# Mutations at the interface between a nanobody and a Nocardia IclR-type protein

## The target and its site

The target was an IclR-type helix-turn-helix domain-containing protein from Nocardia, possibly represented here by a single domain. Its site comprised a helical stretch bearing Arg49, Pro53, Ser54, Trp56, Ala57 and Leu58, the adjoining loop residue Arg59, and a second patch running from Ala10 through Arg14 to Gln19. All structures and binding effects described here were predicted by computation, not measured in a laboratory.

Target sequence: MNRKRIRVVACLTRLGPNQRAVLHCLGDGVARSVAEIAARTGKSDTQVRSCLPSLWALRYVRPVPATGWAIAPDGVRAAALLRTHWR

Starting nanobody sequence: QVQLQESGGGLVQPGGSLTLSCAASGYTISNYANGWFRQAPGKENEGVAAILSSGGTTTYADSVKGRFTISRDNAKDTVYLRMNSLKPEDTAIYYCASFGSSREGGTYIEYWGQGTQVTVSS

Co-folded model of the target and the binder:
């Protein structure tokens, strides 16, 4: 197993399950509204909104005016690894 | 008992300055990411500034870059938000928060303060 994969997985365990689902949803780089994220993750709008402060503070997501939210540069690698482990 | 308590809010004229403080008790604030968030009436919660547990990496909302500065005093378990060049659109309740896990595999924790009002009157 690659040492870099082990480290990134260990870092990602510092996120809650809902945060991981939201980050995974945004991992393809497409900007999405709260409602679109909720639909794709099976979470409520409230659950999604509750995730965004921490994901923003951790520099994993950024707001996109008029659209919603997109992955931020620091989140791209983490989301790619989530996609690998998710599937 | 875990608590976060904001202070330093108030009424200020446009162009003025305020410094908010967020005092943590019952835990070590530097083990977590810390941030300031704001909510104006009828608007969603907006991230303002954040500082990672390492203390060296900060994030700012575009609307406050160059005007606001987040800092942390680990000895006092206190996070600060220095706000300069205040505008009416900065009017909101400001909340501090701590979140994340203190260690790998640990329980995800999220603590929020009660909020402090900042009013910038034109």
């Amino acid at each position: 197993m690659n040492r870099k994969r082990i480290r990134v997985v260990a870092c990602l365990t510092r996120l809650g399950p809902n945060q991981r689902a939201v980050l995974h949803c945004l991992g393809d780089g497409v900007a999405r509204s709260v409602a679109e994220i909720a639909a794709r993750t099976g979470k409520s709008d409230t659950q999604v909104r509750s995730c965004l402060p921490s994901l923003w503070a951790l520099r994993y997501v950024r707001p996109v005016p008029a659209t919603g939210w997109a992955i931020a540069p620091d989140g791209v690698r983490a989301a790619a690894l989530l996609r690998t482990h998710w599937r | 008992q875990v608590q976060l308590q904001e202070s330093g809010g108030g009424l200020v004229q446009p162009g003025g300055s305020l410094t908010l403080s967020c005092a943590a008790s019952g835990y070590t604030i530097s083990n977590y990411a810390n941030g300031w968030f704001r909510q104006a009436p009828g608007k969603e919660n907006e991230g303002v500034a954040a500082i990672l547990s390492s203390g060296g990496t900060t994030t700012y909302a575009d609307s406050v870059k160059g005007r606001f500065t987040i800092s942390r005093d680990n000895a006092k378990d206190t996070v600060y938000l220095r706000m300069n060049s205040l505008k009416p659109e900065d009017t909101a309740i400001y909340y501090c928060a701590s979140f994340g896990s203190s260690r790998e595999g640990g329980t995800y924790i999220e603590y929020w303060g009660q909020g402090t009002q900042v009013t910038v009157s034109s």

Residues were numbered sequentially along each chain, without an antibody numbering scheme. In the starting model, the nanobody's framework residues Phe37 and Trp112 lay against the target's Pro53, and framework Glu44 formed a salt bridge with Arg49. The binding loop CDR2 covered the target from Trp56 to Arg59, while CDR3 reached from Ser54 and Ala57 across to the second patch. Every variant was made by mutating the running best, initially this starting design, and was compared with it.

## CDR3 and the surface around Arg14

The variant Tyr32→Arg + Ser102→Asp was predicted to bind more weakly. Tyr32, in CDR1, had made no stable contact, and Ser102, in CDR3, had only grazed the target's Arg14. The variant could not be placed reliably on the target, and the effects of the two new charges could not be separated.

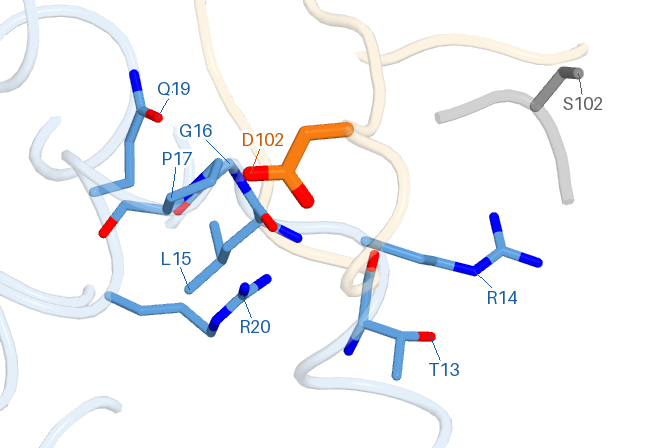
Ser102→Asp overlaid on the earlier pose near the target's Arg14 and Gln19, with the old side chain gray, the new one orange and target residues blue. Throughout, dashed lines are the polar contacts of just the one model drawn; the text follows the consensus of the predictions, so the two can differ.

Predicted binding was greatly reduced by Phe99→Tyr + Tyr108→Glu in CDR3. Phe99 had rested on the target's Ser54 and Ala57, while Tyr108 had lain against Leu15 and Gln19 and hydrogen-bonded to Gln19 and Ser54. No dependable pose emerged. Either a hydroxyl added to the first ring or a charge replacing the second might have been responsible.

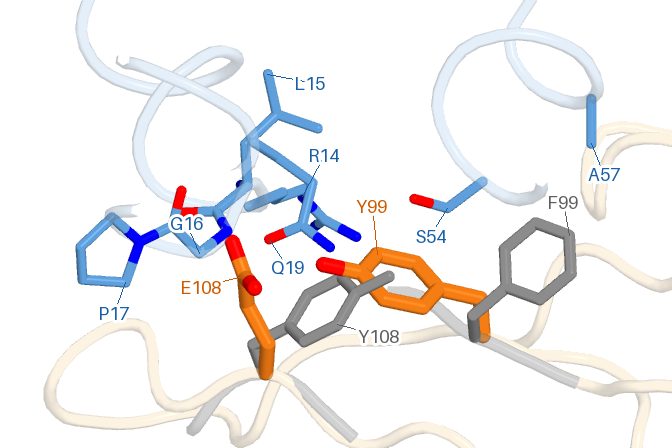
Phe99→Tyr + Tyr108→Glu overlaid on the earlier pose, with the target's Leu15, Gln19, Ser54 and Ala57.

Glu104→Asp, also in CDR3, was predicted to diminish binding sharply. The glutamate had packed against the target's Ala10, whereas the aspartate variant had no well-defined position. Since the charge was conserved, the loss of one methylene group may have mattered, through either reach or loop shape.

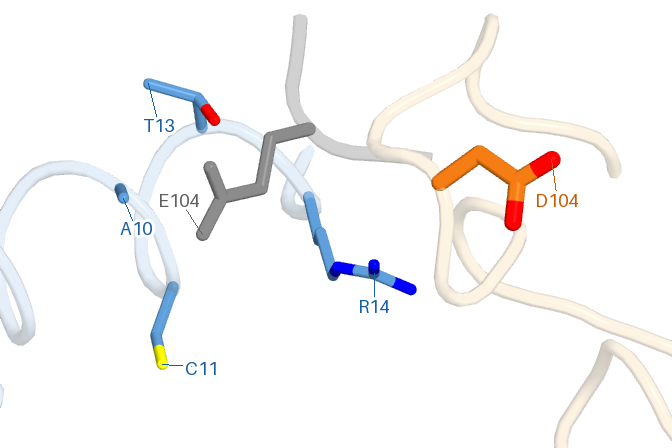
Glu104→Asp overlaid on the earlier pose, with the target's Ala10, Cys11, Thr13 and Arg14.

## CDR2 and the region of Arg59

With Thr58→Glu, the nanobody was predicted to bind much more weakly. Thr58 had hydrogen-bonded to the target's Arg59 through its backbone, and the variant's placement was uncertain. Glutamate has the same backbone groups, so the contact did not explain the result, although the β-branched threonine may have helped hold the strand in shape.

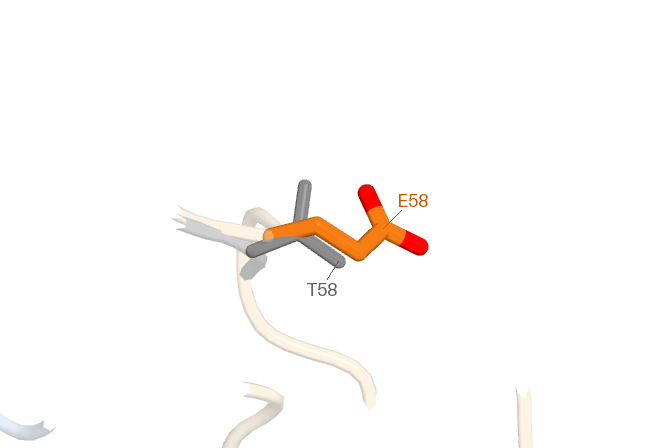
Thr58→Glu overlaid on the earlier pose, with no target residue near enough to be drawn.

Leu52→Trp was likewise predicted to diminish binding greatly. The leucine had fitted against the target's Leu58 and Arg59, a surface suited to an aliphatic side chain. No credible complex was obtained with tryptophan, whose broad, rigid ring may have matched that surface poorly.

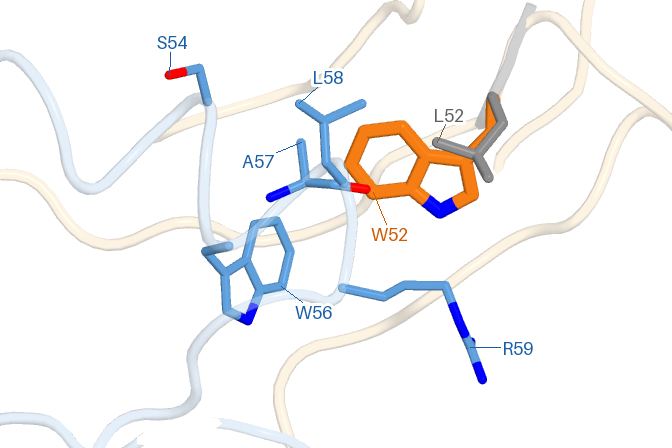
Leu52→Trp overlaid on the earlier pose, with the target's Trp56, Ala57, Leu58 and Arg59.

For Leu52→Met + Arg103→Glu, predicted binding was again much reduced. Methionine kept position 52 hydrophobic but gave up the branched shape that had met the target's Leu58 and Arg59. The second mutation reversed the charge of a CDR3 residue that had merely brushed Arg14. With the pose unresolved, neither could be singled out.

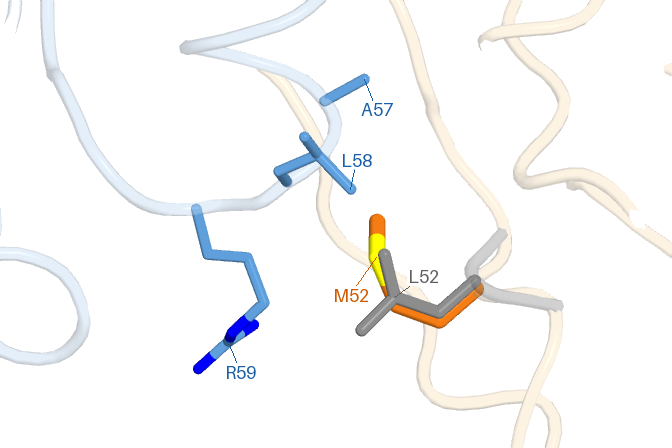
Leu52→Met overlaid on the earlier pose, with the target's Ala57, Leu58 and Arg59.

## The stems and tip of CDR3

Phe99→Tyr on its own was predicted to weaken binding severely, and it yielded no reliable pose. The only addition was a hydroxyl on the ring that had covered the target's Ser54 and Ala57, suggesting a close fit with little room for an extra polar group. This mutation was thus sufficient for a large loss, leaving the effect of its earlier partner, Tyr108→Glu, unknown.

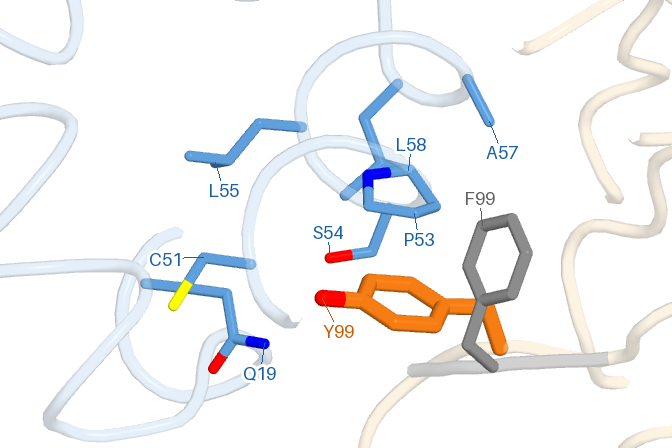
Phe99→Tyr overlaid on the earlier pose, with the target's Pro53, Ser54, Ala57 and Leu58.

Predicted binding was also greatly reduced by Ser101→Ala. The serine had packed against the target's Arg14 and hydrogen-bonded to it through the nanobody's backbone. Alanine could in principle have kept that bond, yet the variant found no settled position. A change in the loop's preferred conformation was one possible cause.

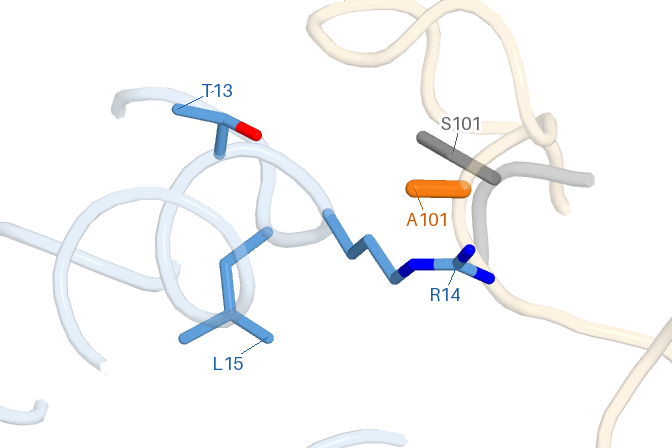
Ser101→Ala overlaid on the earlier pose, with the target's Thr13, Arg14 and Leu15.

The variant Ser101→Gly + Ile109→Tyr was predicted to bind more tightly and became the running best. The contacts offered no explanation: position 101 lost its hold on the target's Arg14, position 109 had no persistent contact before or after, and the nanobody's Tyr108 left Leu15. Glycine permits backbone angles that serine and alanine disfavor and may have eased the loop, but the tyrosine could equally have contributed.

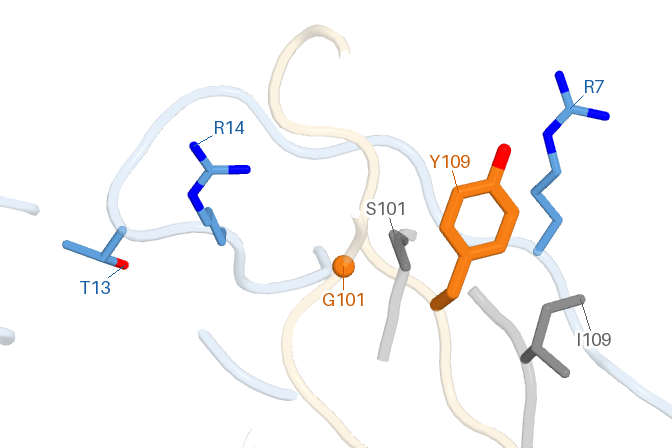
Ser101→Gly + Ile109→Tyr, with the target's Arg7, Thr13 and Arg14.

Gly105→Thr left predicted binding essentially unchanged and was not carried forward. Neither residue engaged the target consistently, so this point near the tip of CDR3 appeared to have room for a small side chain while gaining nothing from it.

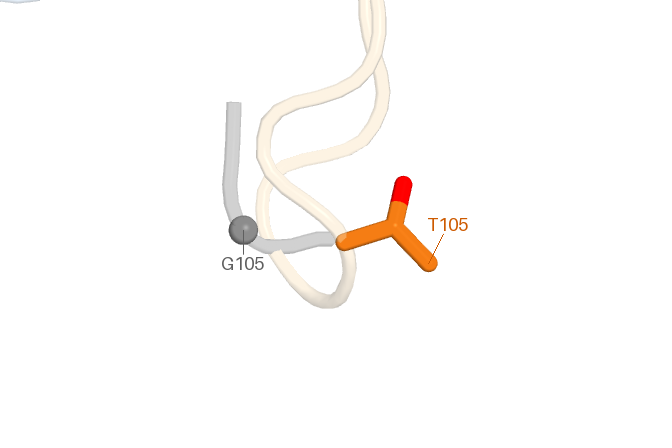
Gly105→Thr with the previous nanobody overlaid on the new pose and no target residue near enough to be drawn.

Arg103→Thr + Gly106→Lys was predicted to diminish binding markedly. Both original residues had made only glancing contact with the target's Arg14, and the variant could not be positioned with certainty. Lysine may have restricted the turn or brought positive charge too near that arginine, although the removal of Arg103 could also have been the cause.

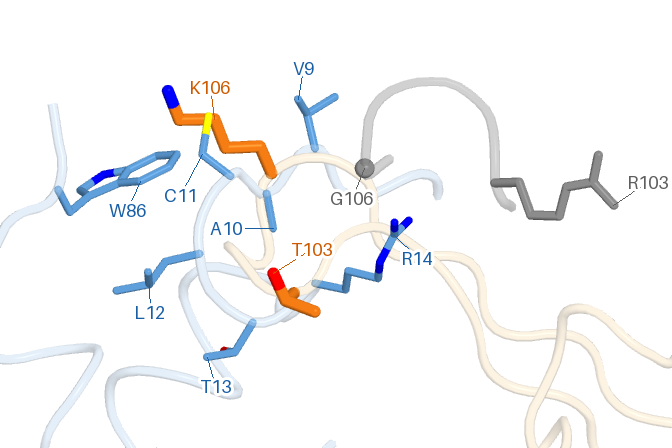
Arg103→Thr + Gly106→Lys overlaid on the earlier pose, with the target's Ala10, Cys11, Thr13 and Arg14.

With Ser102→Thr + Glu110→Lys, predicted binding was improved, and the variant became the running best. Glu110 had only skirted the target's Gln19, Ser50 and Ser54, whereas the lysine hydrogen-bonded to both the backbone and the side chain of Ser50. Its long reach and ability to donate hydrogen bonds plausibly suited these oxygen atoms. Thr102 stayed peripheral, near the target's Arg7 and Arg14, but neither mutation was tested alone.

The pose also shifted. The nanobody's Tyr32 came to rest on the target's Val8, and the backbone of its Arg103 bonded to Arg14. In CDR2, Leu52 lost contact with the target's Arg59, and Thr59 exchanged a hydrogen bond to that residue for packing.

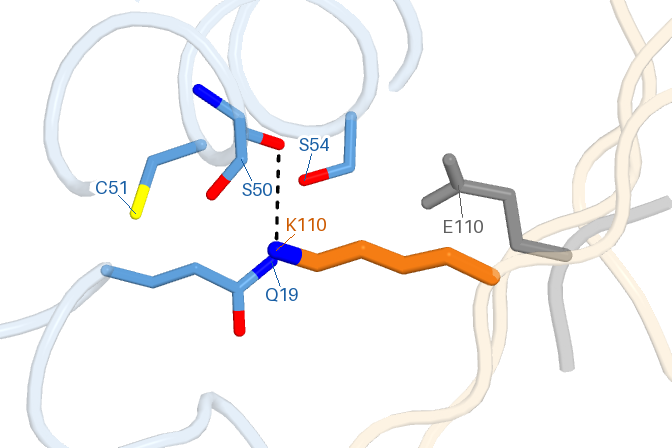
Glu110→Lys, with the target's Gln19, Ser50, Cys51 and Ser54.

## The aromatic residues and their neighbors

The variant Phe99→His + Tyr108→Leu was predicted to bind far more weakly and had no trustworthy pose. In the running best, Phe99 had spanned the target's Pro53, Ser54 and Ala57, with Tyr108 against Gln19 and Ser54. A smaller, polar ring and a shorter aliphatic side chain may have covered this surface less well, though their separate effects were unknown.

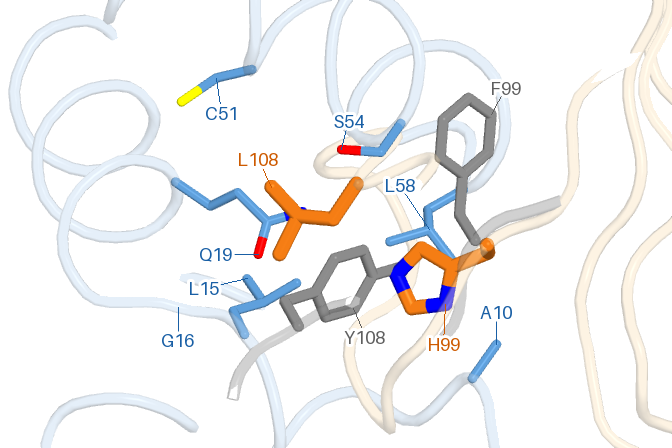
Phe99→His + Tyr108→Leu overlaid on the earlier pose, with the target's Gln19, Ser54 and Leu58.

Thr57→Val + Lys110→Ser brought a large reduction in predicted binding. In CDR2, valine packed against the target's Arg59 as threonine had, but Ser110 no longer reached Ser50. The nanobody moved, drawing Tyr32 and Tyr109 off the target's Val8 and breaking the bond from Arg103 to Arg14. These changes pointed toward the loss of the lysine, without excluding an effect of the valine.

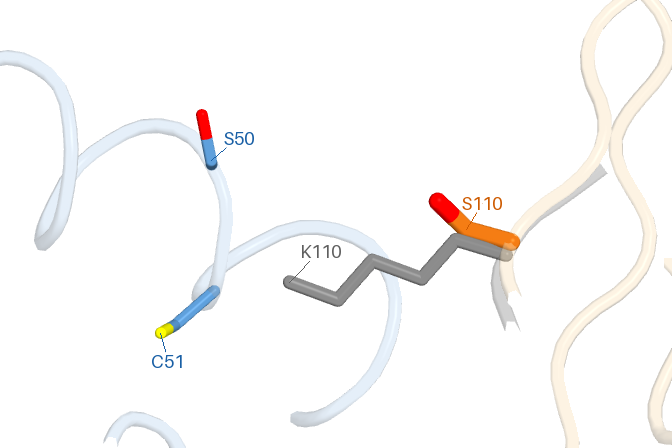
Lys110→Ser, with the target's Ser50 and Cys51.

Predicted binding was reduced by Phe99→Leu + Gly101→Leu. Leu99 met the target's Leu12 instead of Pro53, Ser54 and Ala57, while Leu101 lay on Cys11 and lacked the backbone hydrogen bond that Gly101 had by then formed with Val9. In the altered pose, the nanobody's Thr107 backbone bonded to Gln19 and Ser54, and Tyr109 moved from Val8 to Pro53. However, Tyr108 left Ser54 and Arg103 lost its bond to Arg14, so the new contacts apparently did not make up for the old.

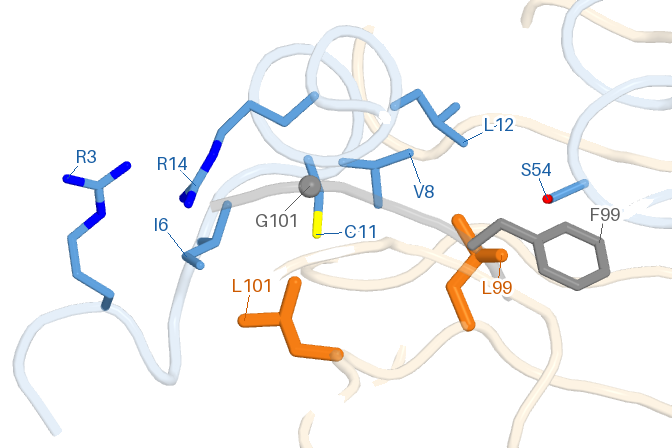
Phe99→Leu + Gly101→Leu, with the target's Val8, Cys11, Leu12 and Ser54.

Phe99→Trp + Tyr108→His was predicted to diminish binding greatly. Both positions remained aromatic, but the ring facing the target's Pro53, Ser54 and Ala57 grew, and the one facing Gln19 and Ser54 shrank. No clear pose was found, suggesting that aromatic character was insufficient without the appropriate size and polarity.

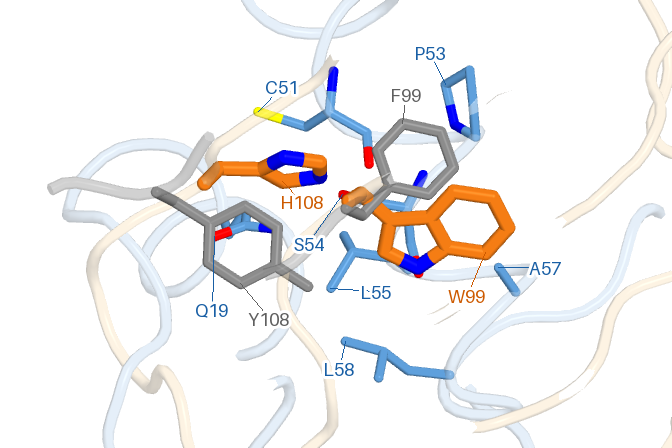
Phe99→Trp + Tyr108→His overlaid on the earlier pose, with the target's Gln19, Pro53, Ser54 and Ala57.

The nanobody carrying Leu52→Asp + Tyr109→Leu was predicted to bind much more weakly. Leu52 had lain against the target's Leu58, and Tyr109 against Val8. Placing a carboxylate beside a hydrophobic side chain was probably costly, but the variant's position was indeterminate and the loss of the tyrosine ring may also have counted.

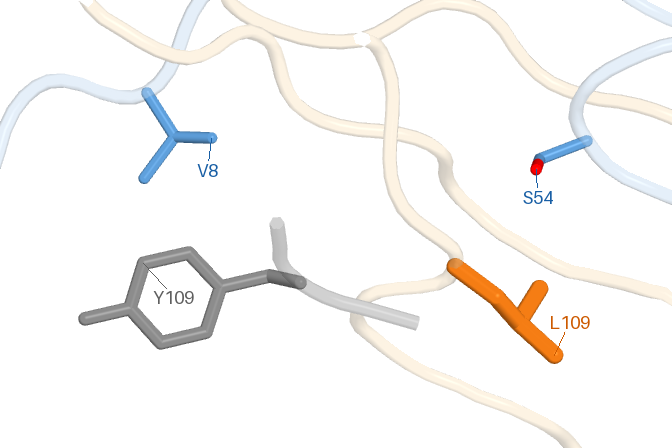
Tyr109→Leu overlaid on the earlier pose, with the target's Val8 and Ser54.

Tyr109→Arg alone greatly reduced predicted binding. The arginine made no lasting contact where tyrosine had covered the target's Val8. As the pose changed, the nanobody's Tyr32 also left Val8 and Arg103 lost its bond to Arg14, while Tyr108 traded packing on Ser54 for a hydrogen bond and settled against Gly16. A flexible, charged side chain seemed a poor substitute for the ring in this arrangement.

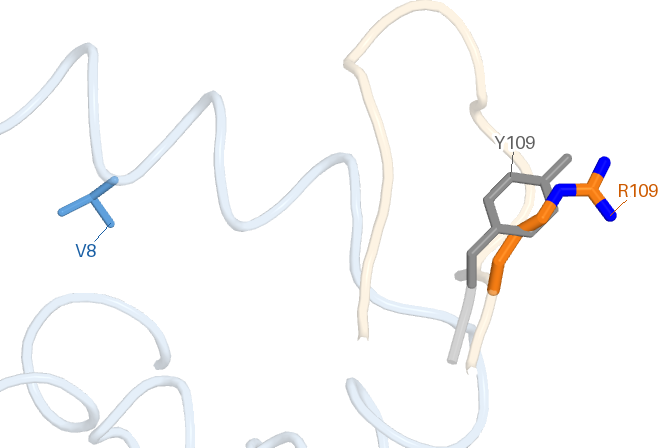
Tyr109→Arg, with the target's Val8.

Tyr32→Arg was predicted to boost binding, and the variant became the running best. Whereas the tyrosine had rested on the target's Val8, the arginine packed against Arg14 and Leu58 and hydrogen-bonded to Tyr60 and the backbone of Arg14. These interactions presumably outweighed the nearness of two positive charges.

The nanobody shifted so that its Ala33 met the target's Ala57, Leu52 returned to Arg59, and Thr59 again hydrogen-bonded to Arg59 in place of packing. The contacts of Tyr109 with Val8 and of Arg103 with Arg14 were lost. The same mutation had accompanied reduced predicted binding in the first variant, so either Ser102→Asp had been harmful there or Arg32 depended on the later CDR3 changes.

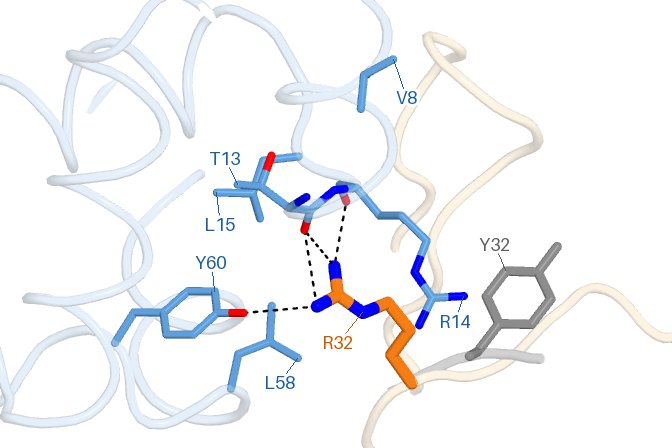
Tyr32→Arg, with the target's Val8, Arg14, Leu58 and Tyr60.

## What this target wants from a binder

The best design overall carried Tyr32→Arg + Ser101→Gly + Ser102→Thr + Ile109→Tyr + Glu110→Lys. It was predicted to bind far more tightly than the starting nanobody, and its interface was modelled with confidence.

Final nanobody sequence: QVQLQESGGGLVQPGGSLTLSCAASGYTISNRANGWFRQAPGKENEGVAAILSSGGTTTYADSVKGRFTISRDNAKDTVYLRMNSLKPEDTAIYYCASFGGTREGGTYYKYWGQGTQVTVSS

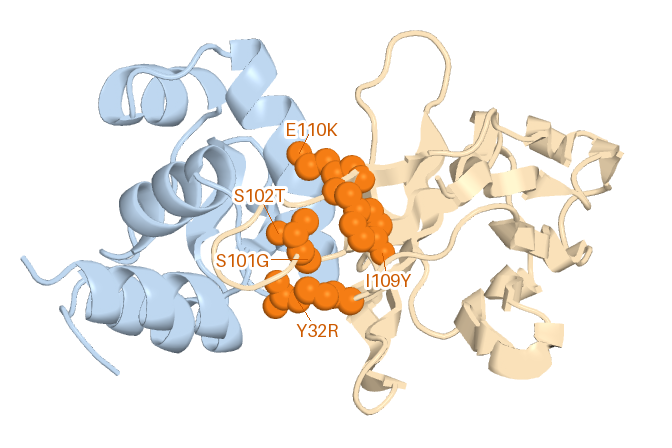
The whole final complex, with the target pale blue, the nanobody pale orange and the side chains that differ from the start as orange spheres.

The predictions favored close, largely hydrophobic coverage of the target's helix from Pro53 to Leu58. The nanobody supplied this through Phe99 and Leu52, with Tyr108 bridging Ser54 and Gln19, although Tyr108 was never varied alone. Phe37, Ala50 and Trp112 completed that surface and, like the salt bridge from Glu44 to the target's Arg49, went untested. CDR2 held the target's Arg59 through Thr57, Thr58 and Thr59.

Around this core, the predictions favored long hydrogen-bond donors: Arg32 toward the target's Tyr60 and Arg14 backbone, and Lys110 toward the Ser50 backbone. Gly101, Thr102 and Tyr109 made no steady contact in the final model and had entered in pairs of mutations, so any role in shaping CDR3 remained an inference.

The single mutations that the predictions argued against were tyrosine at 99, tryptophan at 52, glutamate at 58, alanine at 101, aspartate at 104 and arginine at 109. Although the site was rich in arginine, every variant that introduced an acidic residue was predicted to bind more weakly. Fitted side-chain shapes and well-placed hydrogen bonds therefore appeared a better guide than opposite charge alone.